A tyrosine on one of the target's helices faces two helices of the starting binder, which meet it with an isoleucine, a histidine and a glutamate. The target is a PadR family transcriptional regulator from Eubacteriales, possibly a single domain of it, and the binder is an 87-residue helical minibinder. No binder here has been made or tested: all structures and binding effects are predictions.

Target sequence: MAEEIKEKKCACKGGNLDRFIQPIILLILAEEADTGYGVFKKMGEFSMFRESRPDATGVYRYLRIMEQRELLEQFESREAENKYKMKYRITKEGRECLANWKVTLTAYADAISELVGRMEEKEAKGYQL

Starting binder: DERERLRREFRREVNEFIDRALPEFQRADRDGNRRDLEIFHEVMEGDDDGEEAIAQASPRVQDLLRRQLRELEEIQERFRRRLERAQ

The predicted pose of the binder on its target:
Amino acid sequence: MAEEIKEKKCACKGGNLDRFIQPIILLILAEEADTGYGVFKKMGEFSMFRESRPDATGVYRYLRIMEQRELLEQFESREAENKYKMKYRITKEGRECLANWKVTLTAYADAISELVGRMEEKEAKGYQL
Amino acid sequence: DERERLRREFRREVNEFIDRALPEFQRADRDGNRRDLEIFHEVMEGDDDGEEAIAQASPRVQDLLRRQLRELEEIQERFRRRLERAQ
């Protein structure tokens, strides 16, 4: 049981990318309002998700939570006389959150570069990694 | 205003429907087929021809998807009629 849970969430194999789902959703919706399924499809365009893409249900859950936190708002889009799609659009609060994410993600990138650099130094000195 | 109230009720009703429909679908789709789950969301989002998408799903879940789609369409039709009366 513990081994299965650990294996499914082992970050060393490129998993556990959940922390990036929210800023990517905000980025997608900052360009254009879309359905939950539309967001899910556009998330697949990001290289980090090529081999570890969250399923559609997971994306739906994030959208609902983000809407509850007022980062997004849901609205019905009239697509034809008798047809409505449920779409999300980014709010002013969501745009502010996205701006904060850019700062946070820049710091992550710098931190990750430092960590990799330290690993490379160890290898150059003959440490076994 | 009444039109905004109707819109909020519609959004709540659709969200509640999806919350009930998704677990029911997942129980019927026992193999956890990723493509079938994507088709469920495609059908419920109203993207393209619903019947065409359903035909691509596993035969085991096609009738369930058709019933769920009809239920969603009834919610949408009720909203349309109520919104027209509120004008």

That tyrosine is target Tyr60, on a helical face shared with Tyr37, Ala56 and Thr57. Beside it, target strands present Glu76, Tyr84 and Met86. Each design makes substitutions in the template, the best binder so far.

## Design 1

With His41Tyr/Asp47Glu, predicted binding improves. On binder helix 2, Tyr41 gives up histidine's hydrogen bond to target Thr57 and its contact with Tyr37, but lies against Ala56, Thr57 and Tyr60. In the following loop, the longer Glu47 keeps the salt bridge to target Lys85 and also reaches Thr35 and Tyr37. Either change could be responsible, and both enter the template.

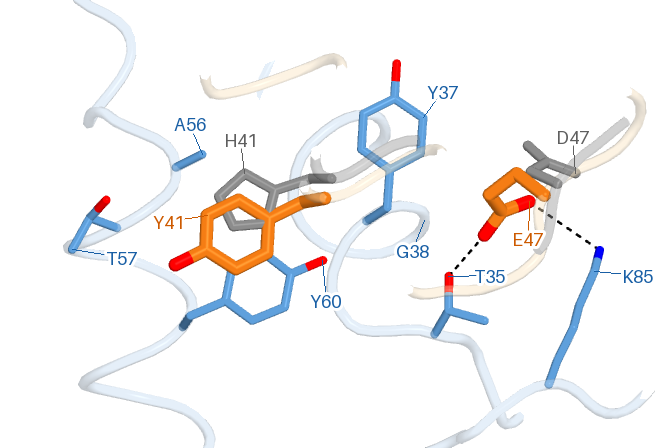
His41Tyr/Asp47Glu near target Tyr37, Thr57, Tyr60 and Lys85, with old side chains gray, new ones orange and target residues blue. Only one of the repeated predictions is pictured each time, with dashes for its possible hydrogen bonds; the discussion ignores those that don't recur across predictions.

## Design 2

The Gln26Leu/Arg34Tyr/Glu45Arg/Phe79Leu variant is predicted to engage the target far more weakly than the template. No reliable complex emerges, so the new contacts are unknown. One suspect is Arg45, which cannot accept the hydrogen bonds that Glu45 takes from the backbone of target Gly36 and Tyr37.

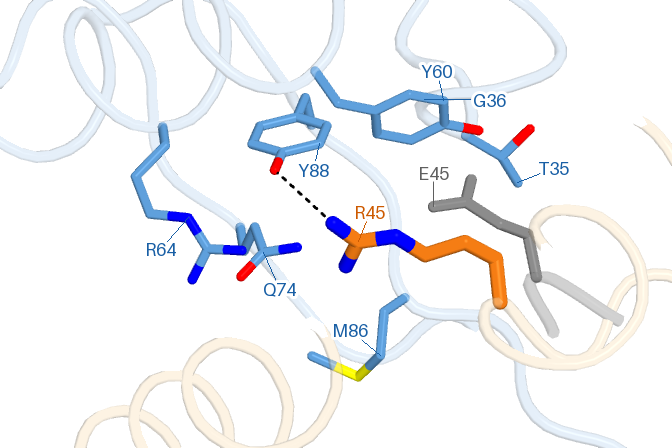
Glu45Arg beside target Thr35, Gly36 and Tyr60.

## Design 3

Carrying Glu45Asp, the binder is expected to bind more strongly. Asp45 retains the hydrogen bonds to target Tyr60 and the Gly36 and Tyr37 backbone, and now also rests against Tyr37. Backbone amides at a helix's start welcome a carboxylate, and the shorter side chain may hold it there with less flexibility to lose. Asp45 joins the template.

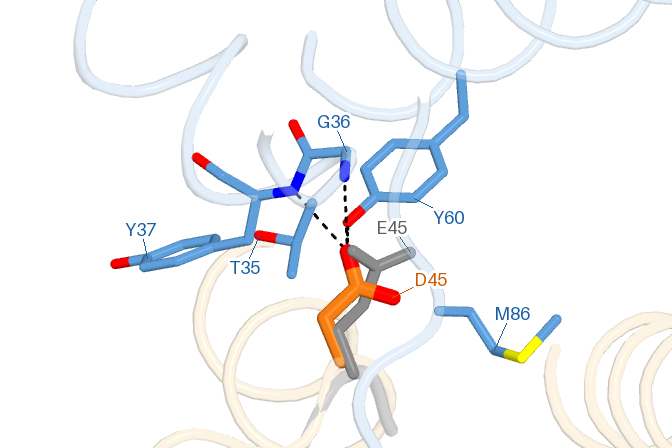
Glu45Asp beside target Gly36, Tyr37 and Tyr60.

## Design 4

Val14Ser/Glu42Val/Asp45Asn/Leu83Pro in the binder greatly weakens predicted binding. Neutral Asn45 loses aspartate's hydrogen bonds, and Val42 loses touch with target Tyr37. Proline may also disrupt binder helix 4, so the missing charge is only one possible cause.

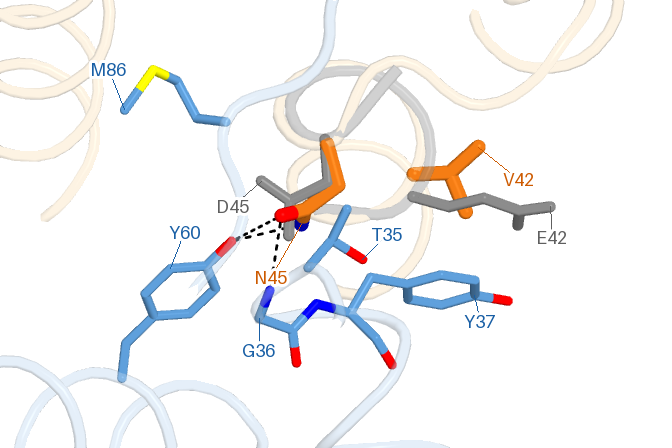
Asp45Asn and Glu42Val near target Gly36, Tyr37 and Tyr60.

## Design 5

Gln76Arg/Phe79Ile renders the binder much less potent in the prediction. Binder Arg76 gains a salt bridge to target Glu76, but binder Arg7 loses its own. Ile79 lacks phenylalanine's contacts with target Glu76 and Tyr84, and binder Phe10 also leaves Tyr84. The new ion pair apparently cannot make up for these losses.

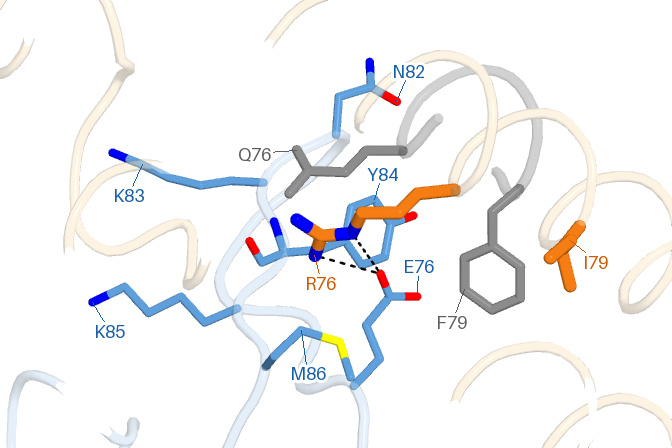
Gln76Arg/Phe79Ile near target Glu76, Tyr84 and Met86.

## Design 6

With Arg7Tyr/Leu37Phe/Asp45Glu/Arg80Lys, modelled binding weakens sharply. Tyr7 touches target Glu76 but cannot pair with its charge. Glu45 keeps its hydrogen bond to target Gly36 while losing those to Tyr37 and Tyr60. Glutamate made all of these in design 1, so the accompanying substitutions probably contribute.

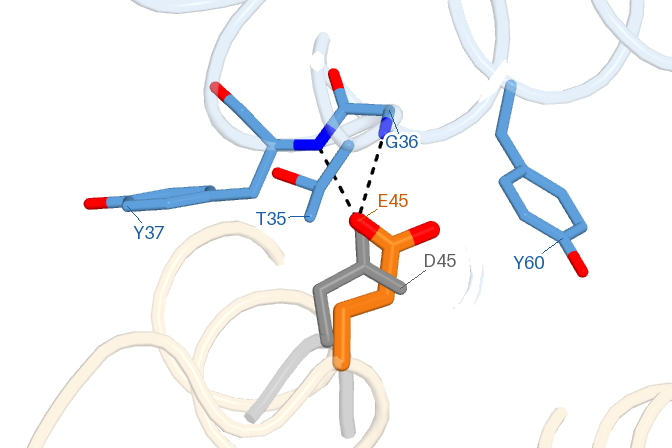
Asp45Glu beside target Gly36, Tyr37 and Tyr60.

## Design 7

The Arg7His/Phe10Leu/Arg80Glu/Leu83Met variant is predicted to bind about as well as the template, which is retained. On helix 1, His7 hydrogen-bonds to target Glu76, and Leu10 covers the same Glu76, Tyr84 and Met86 patch as phenylalanine. Glu80 finds a salt bridge to target Arg78. Similar chemistry seems to suffice on helix 1, though gains and losses could be cancelling.

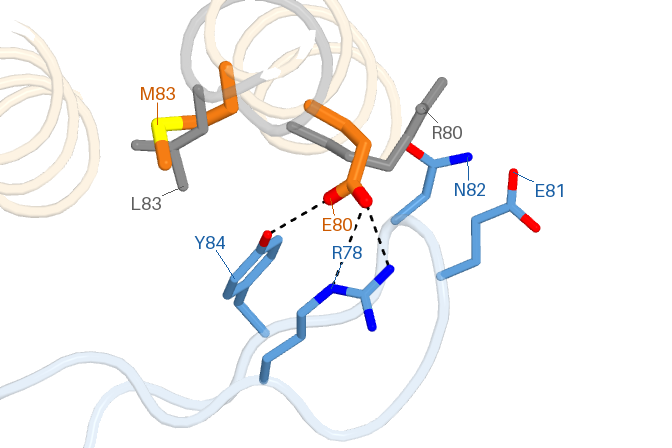
Arg80Glu and Leu83Met near target Arg78, Asn82 and Tyr84.

## Design 8

Carrying Tyr41Gln, the binder is expected to be far weaker. Gln41 touches target Tyr37 and Ala56 but abandons Thr57 and Tyr60. This lone substitution shows that the position matters, probably because a broad, rigid ring covers the helical face better than a flexible amide.

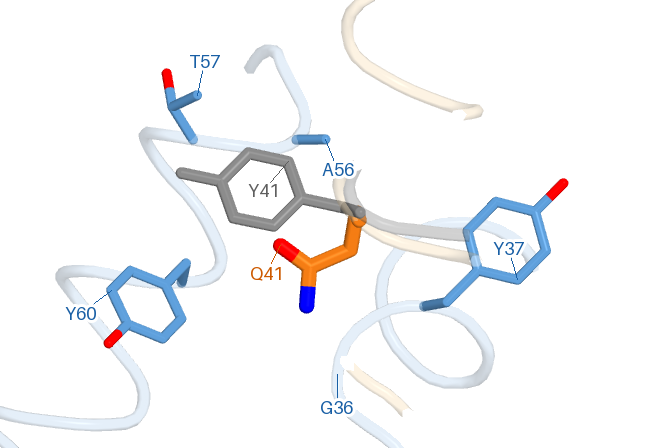
Tyr41Gln facing target Ala56, Thr57 and Tyr60.

## Design 9

Glu38Arg/Leu83Arg in the binder severely weakens predicted binding. Arg38 gives up glutamate's contact with target Phe40 and its salt bridge to Arg53, a charge it would now repel. Arg83 pairs with target Glu76 while binder Arg7 lets go and Phe10 leaves Tyr84, echoing design 5. Either change could be at fault.

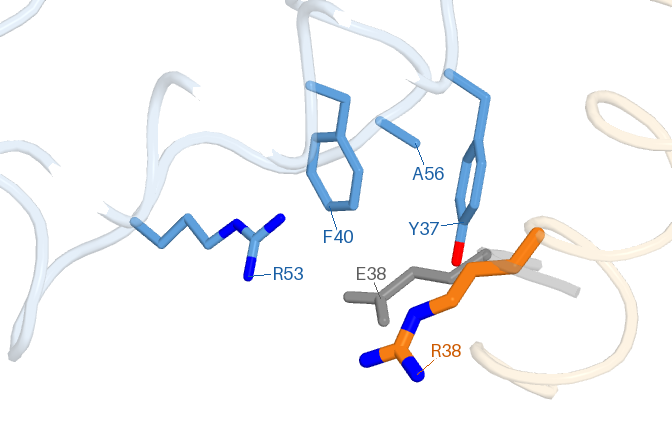
Glu38Arg near target Tyr37, Phe40 and Arg53.

## Design 10

Glu42Ala/Ala53Thr renders the binder neither more nor less potent in the prediction, so the template stays. Ala42 still touches target Tyr37 without glutamate's hydrogen bond. Binder position 53, on helix 3, makes no lasting target contact as either residue.

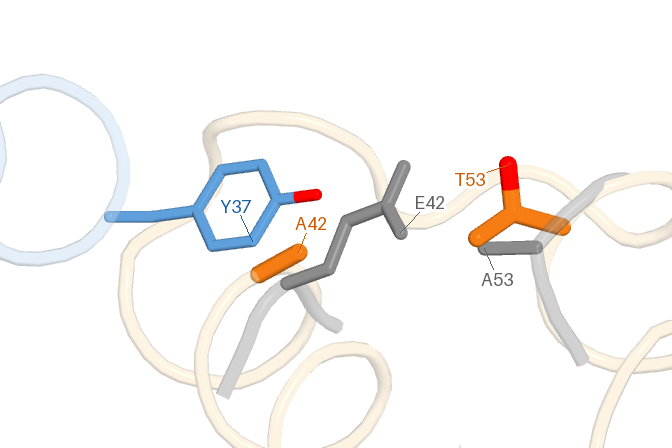
Glu42Ala/Ala53Thr, with target Tyr37.

## Design 11

With Arg80Val, predicted binding holds steady, and the substitution is not kept. Valine trades a hydrogen bond to target Asn82 for packing against Asn82 and Tyr84, suggesting that this spot needs no charge.

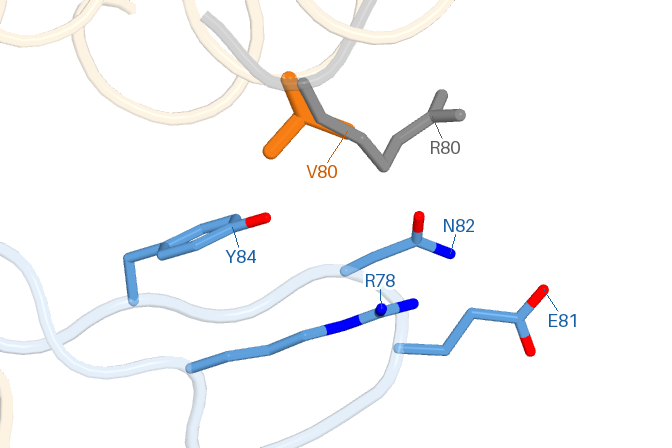
Arg80Val near target Asn82 and Tyr84.

## Design 12

The Arg34Gln variant is modelled to engage the target about as strongly as the unchanged template. Gln34 only grazes target Asp55 and loses the hydrogen bonds to the Arg53 and Pro54 backbone. Those bonds may be worth little, or be offset by arginine's repulsion from target Arg53.

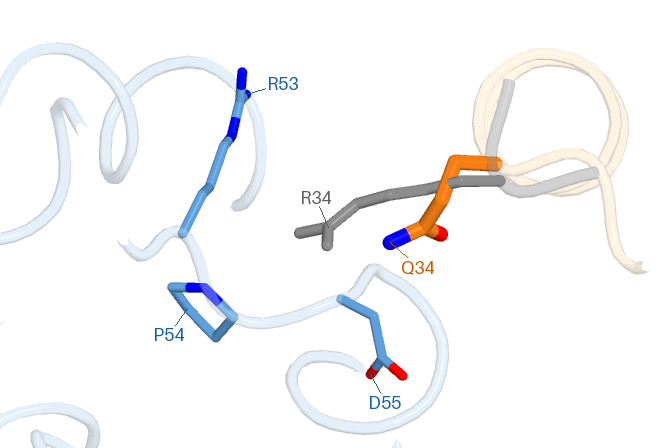
Arg34Gln beside target Arg53, Pro54 and Asp55.

## Design 13

Carrying Tyr41Ser/Gln76Met/Arg80Ile/Leu83Ile, the binder is expected to be much weaker. The prediction settles on no dependable arrangement, leaving no new contacts to read. Losing the Tyr41 ring is a plausible cause, given design 8, but helix 4 changes too.

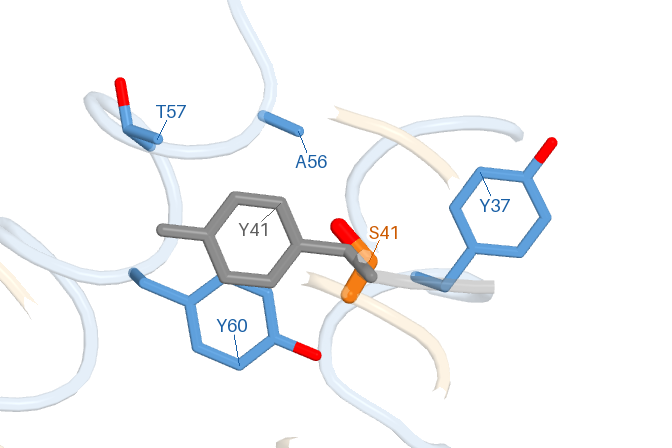
Tyr41Ser near target Ala56, Thr57 and Tyr60.

## Design 14

Arg11His/Tyr41Lys/Glu47Ser/Glu77Gln in the binder greatly weakens modelled binding. His11 reduces a salt bridge with target Glu76 to a hydrogen bond. Lys41 reaches target Ala56 and Tyr60 but misses Thr57, and Ser47 no longer touches Tyr37. The blame cannot be divided, though losing the ring again accompanies a drop.

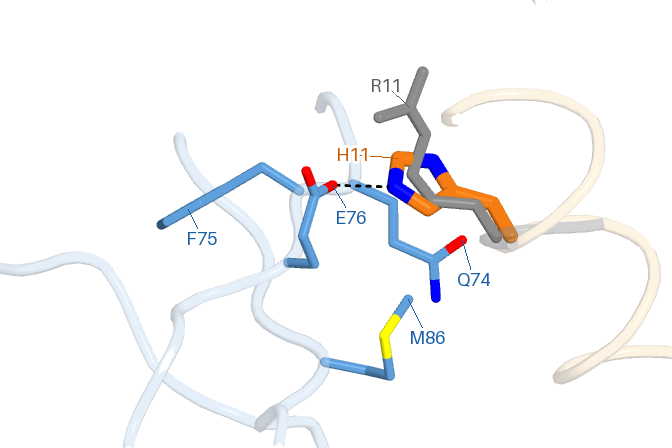
Arg11His near target Phe75, Glu76 and Met86.

## Design 15

Glu42Ala renders the binder about as potent as before in the prediction, and is not adopted. Alanine again touches target Tyr37, and this isolated change indicates that glutamate's hydrogen bond is dispensable. Binder Glu38 also loses its salt bridge to target Arg53 without evident cost.

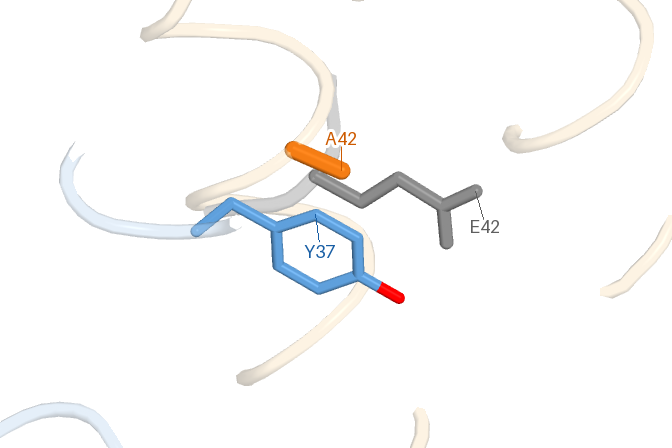
Glu42Ala beside target Tyr37.

## Design 16

With Arg7Val/Val14Ala/Glu42Asp/Leu83Lys, predicted binding falls steeply. Val7 and Ala14 lose touch with the target, and binder Phe10 comes away from target Glu76 and Tyr84. Lys83 pairs with that glutamate, but once more a bridge from helix 4 seems a poor replacement for helix 1's contacts.

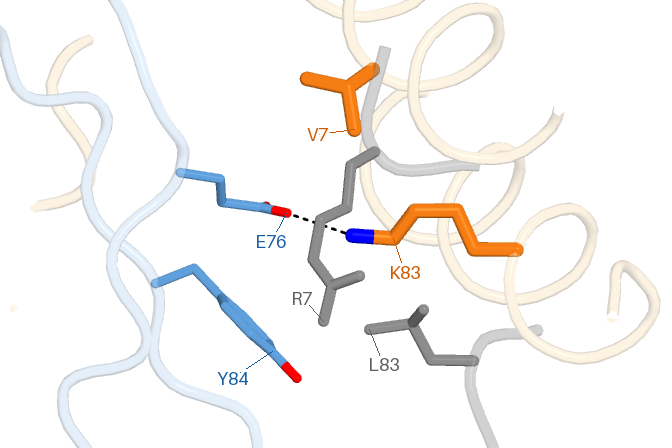
Arg7Val and Leu83Lys near target Glu76 and Tyr84.

## Design 17

The Phe25Leu/Gln76His/Glu77Arg/Arg80Ala variant is predicted to engage the target more strongly than the template. His76 preserves glutamine's hydrogen bond to the target Tyr84 backbone. Arg77 and Ala80 trade hydrogen bonds to target Asn82 for packing, with Ala80 also touching Tyr84, while Leu25 stays off the interface. Binder Asp45 gains a backbone hydrogen bond to target Met86, but so did weaker designs. The contacts do not clearly explain the gain, and all four substitutions enter the template.

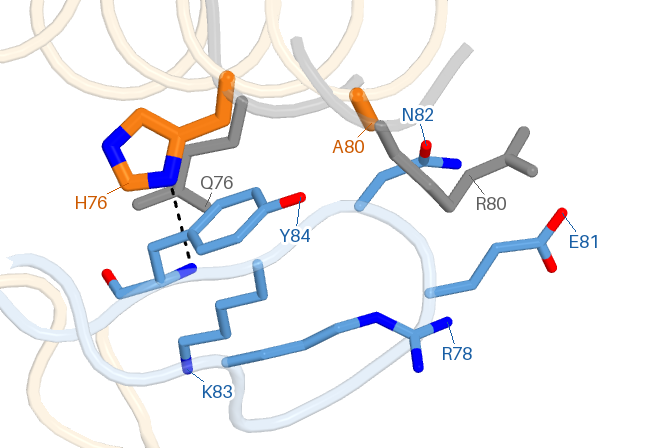
Arg80Ala and Gln76His near target Asn82, Lys83 and Tyr84.

## Design 18

Carrying Tyr41Ser/Glu47Val/Asp48Ser/Phe79His, the binder is expected to be weaker. Ser41 hydrogen-bonds to target Tyr60 but leaves Ala56 and Thr57. Val47 and Ser48 lose the loop's salt bridges to target Lys85 and backbone bonds to Lys83, and His79 keeps Tyr84 but not Glu76. Each loss may contribute.

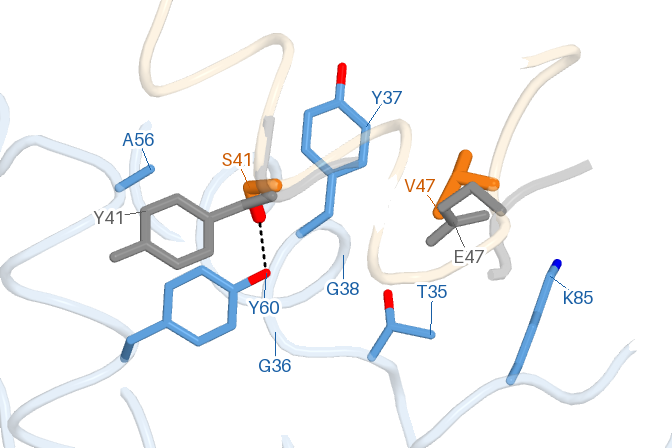
Glu47Val and Tyr41Ser near target Tyr37, Tyr60 and Lys85.

## What the target asks of a binder

Design 17 is the best overall, predicted to bind far better than the start and with a confidently modelled interface. It carries His41Tyr/Asp47Glu, Glu45Asp and Phe25Leu/Gln76His/Glu77Arg/Arg80Ala.

Final binder: DERERLRREFRREVNEFIDRALPELQRADRDGNRRDLEIFYEVMDGEDDGEEAIAQASPRVQDLLRRQLRELEEIHRRFARRLERAQ

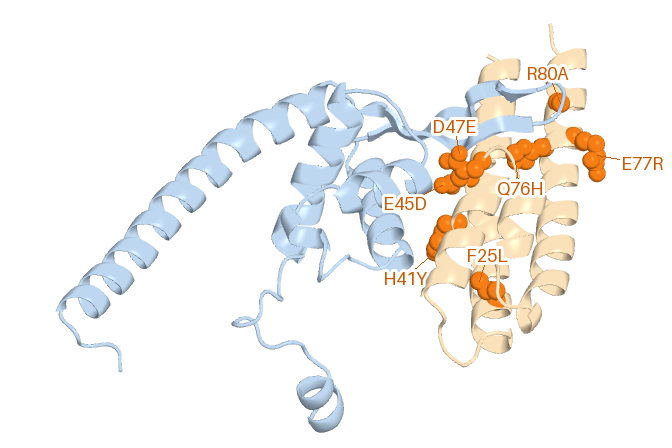
The final complex, with the target pale blue, the binder pale orange and side chains that differ from the start as orange spheres.

The predictions most clearly favor two binder residues: an aromatic tyrosine at 41, lying across target Ala56, Thr57 and Tyr60, and a short, acidic aspartate at 45, bonded to Tyr60 and the Gly36 and Tyr37 backbone.

Evidence from combined substitutions also favors acids at binder 47 and 48 near target Lys85, hydrogen-bond donors such as arginine at 7 and 11 facing target Glu76, and large hydrophobic residues at 10 and 79 against target Tyr84. Binder positions 34, 42 and 80 appear more forgiving.

The predictions argue against removing the ring at 41 or the carboxylate at 45, and, less certainly, against a positive charge at 38. They also disfavor arginine or lysine on helix 4 that competes for target Glu76, since each such salt bridge comes with lost helix 1 contacts and much weaker predicted binding.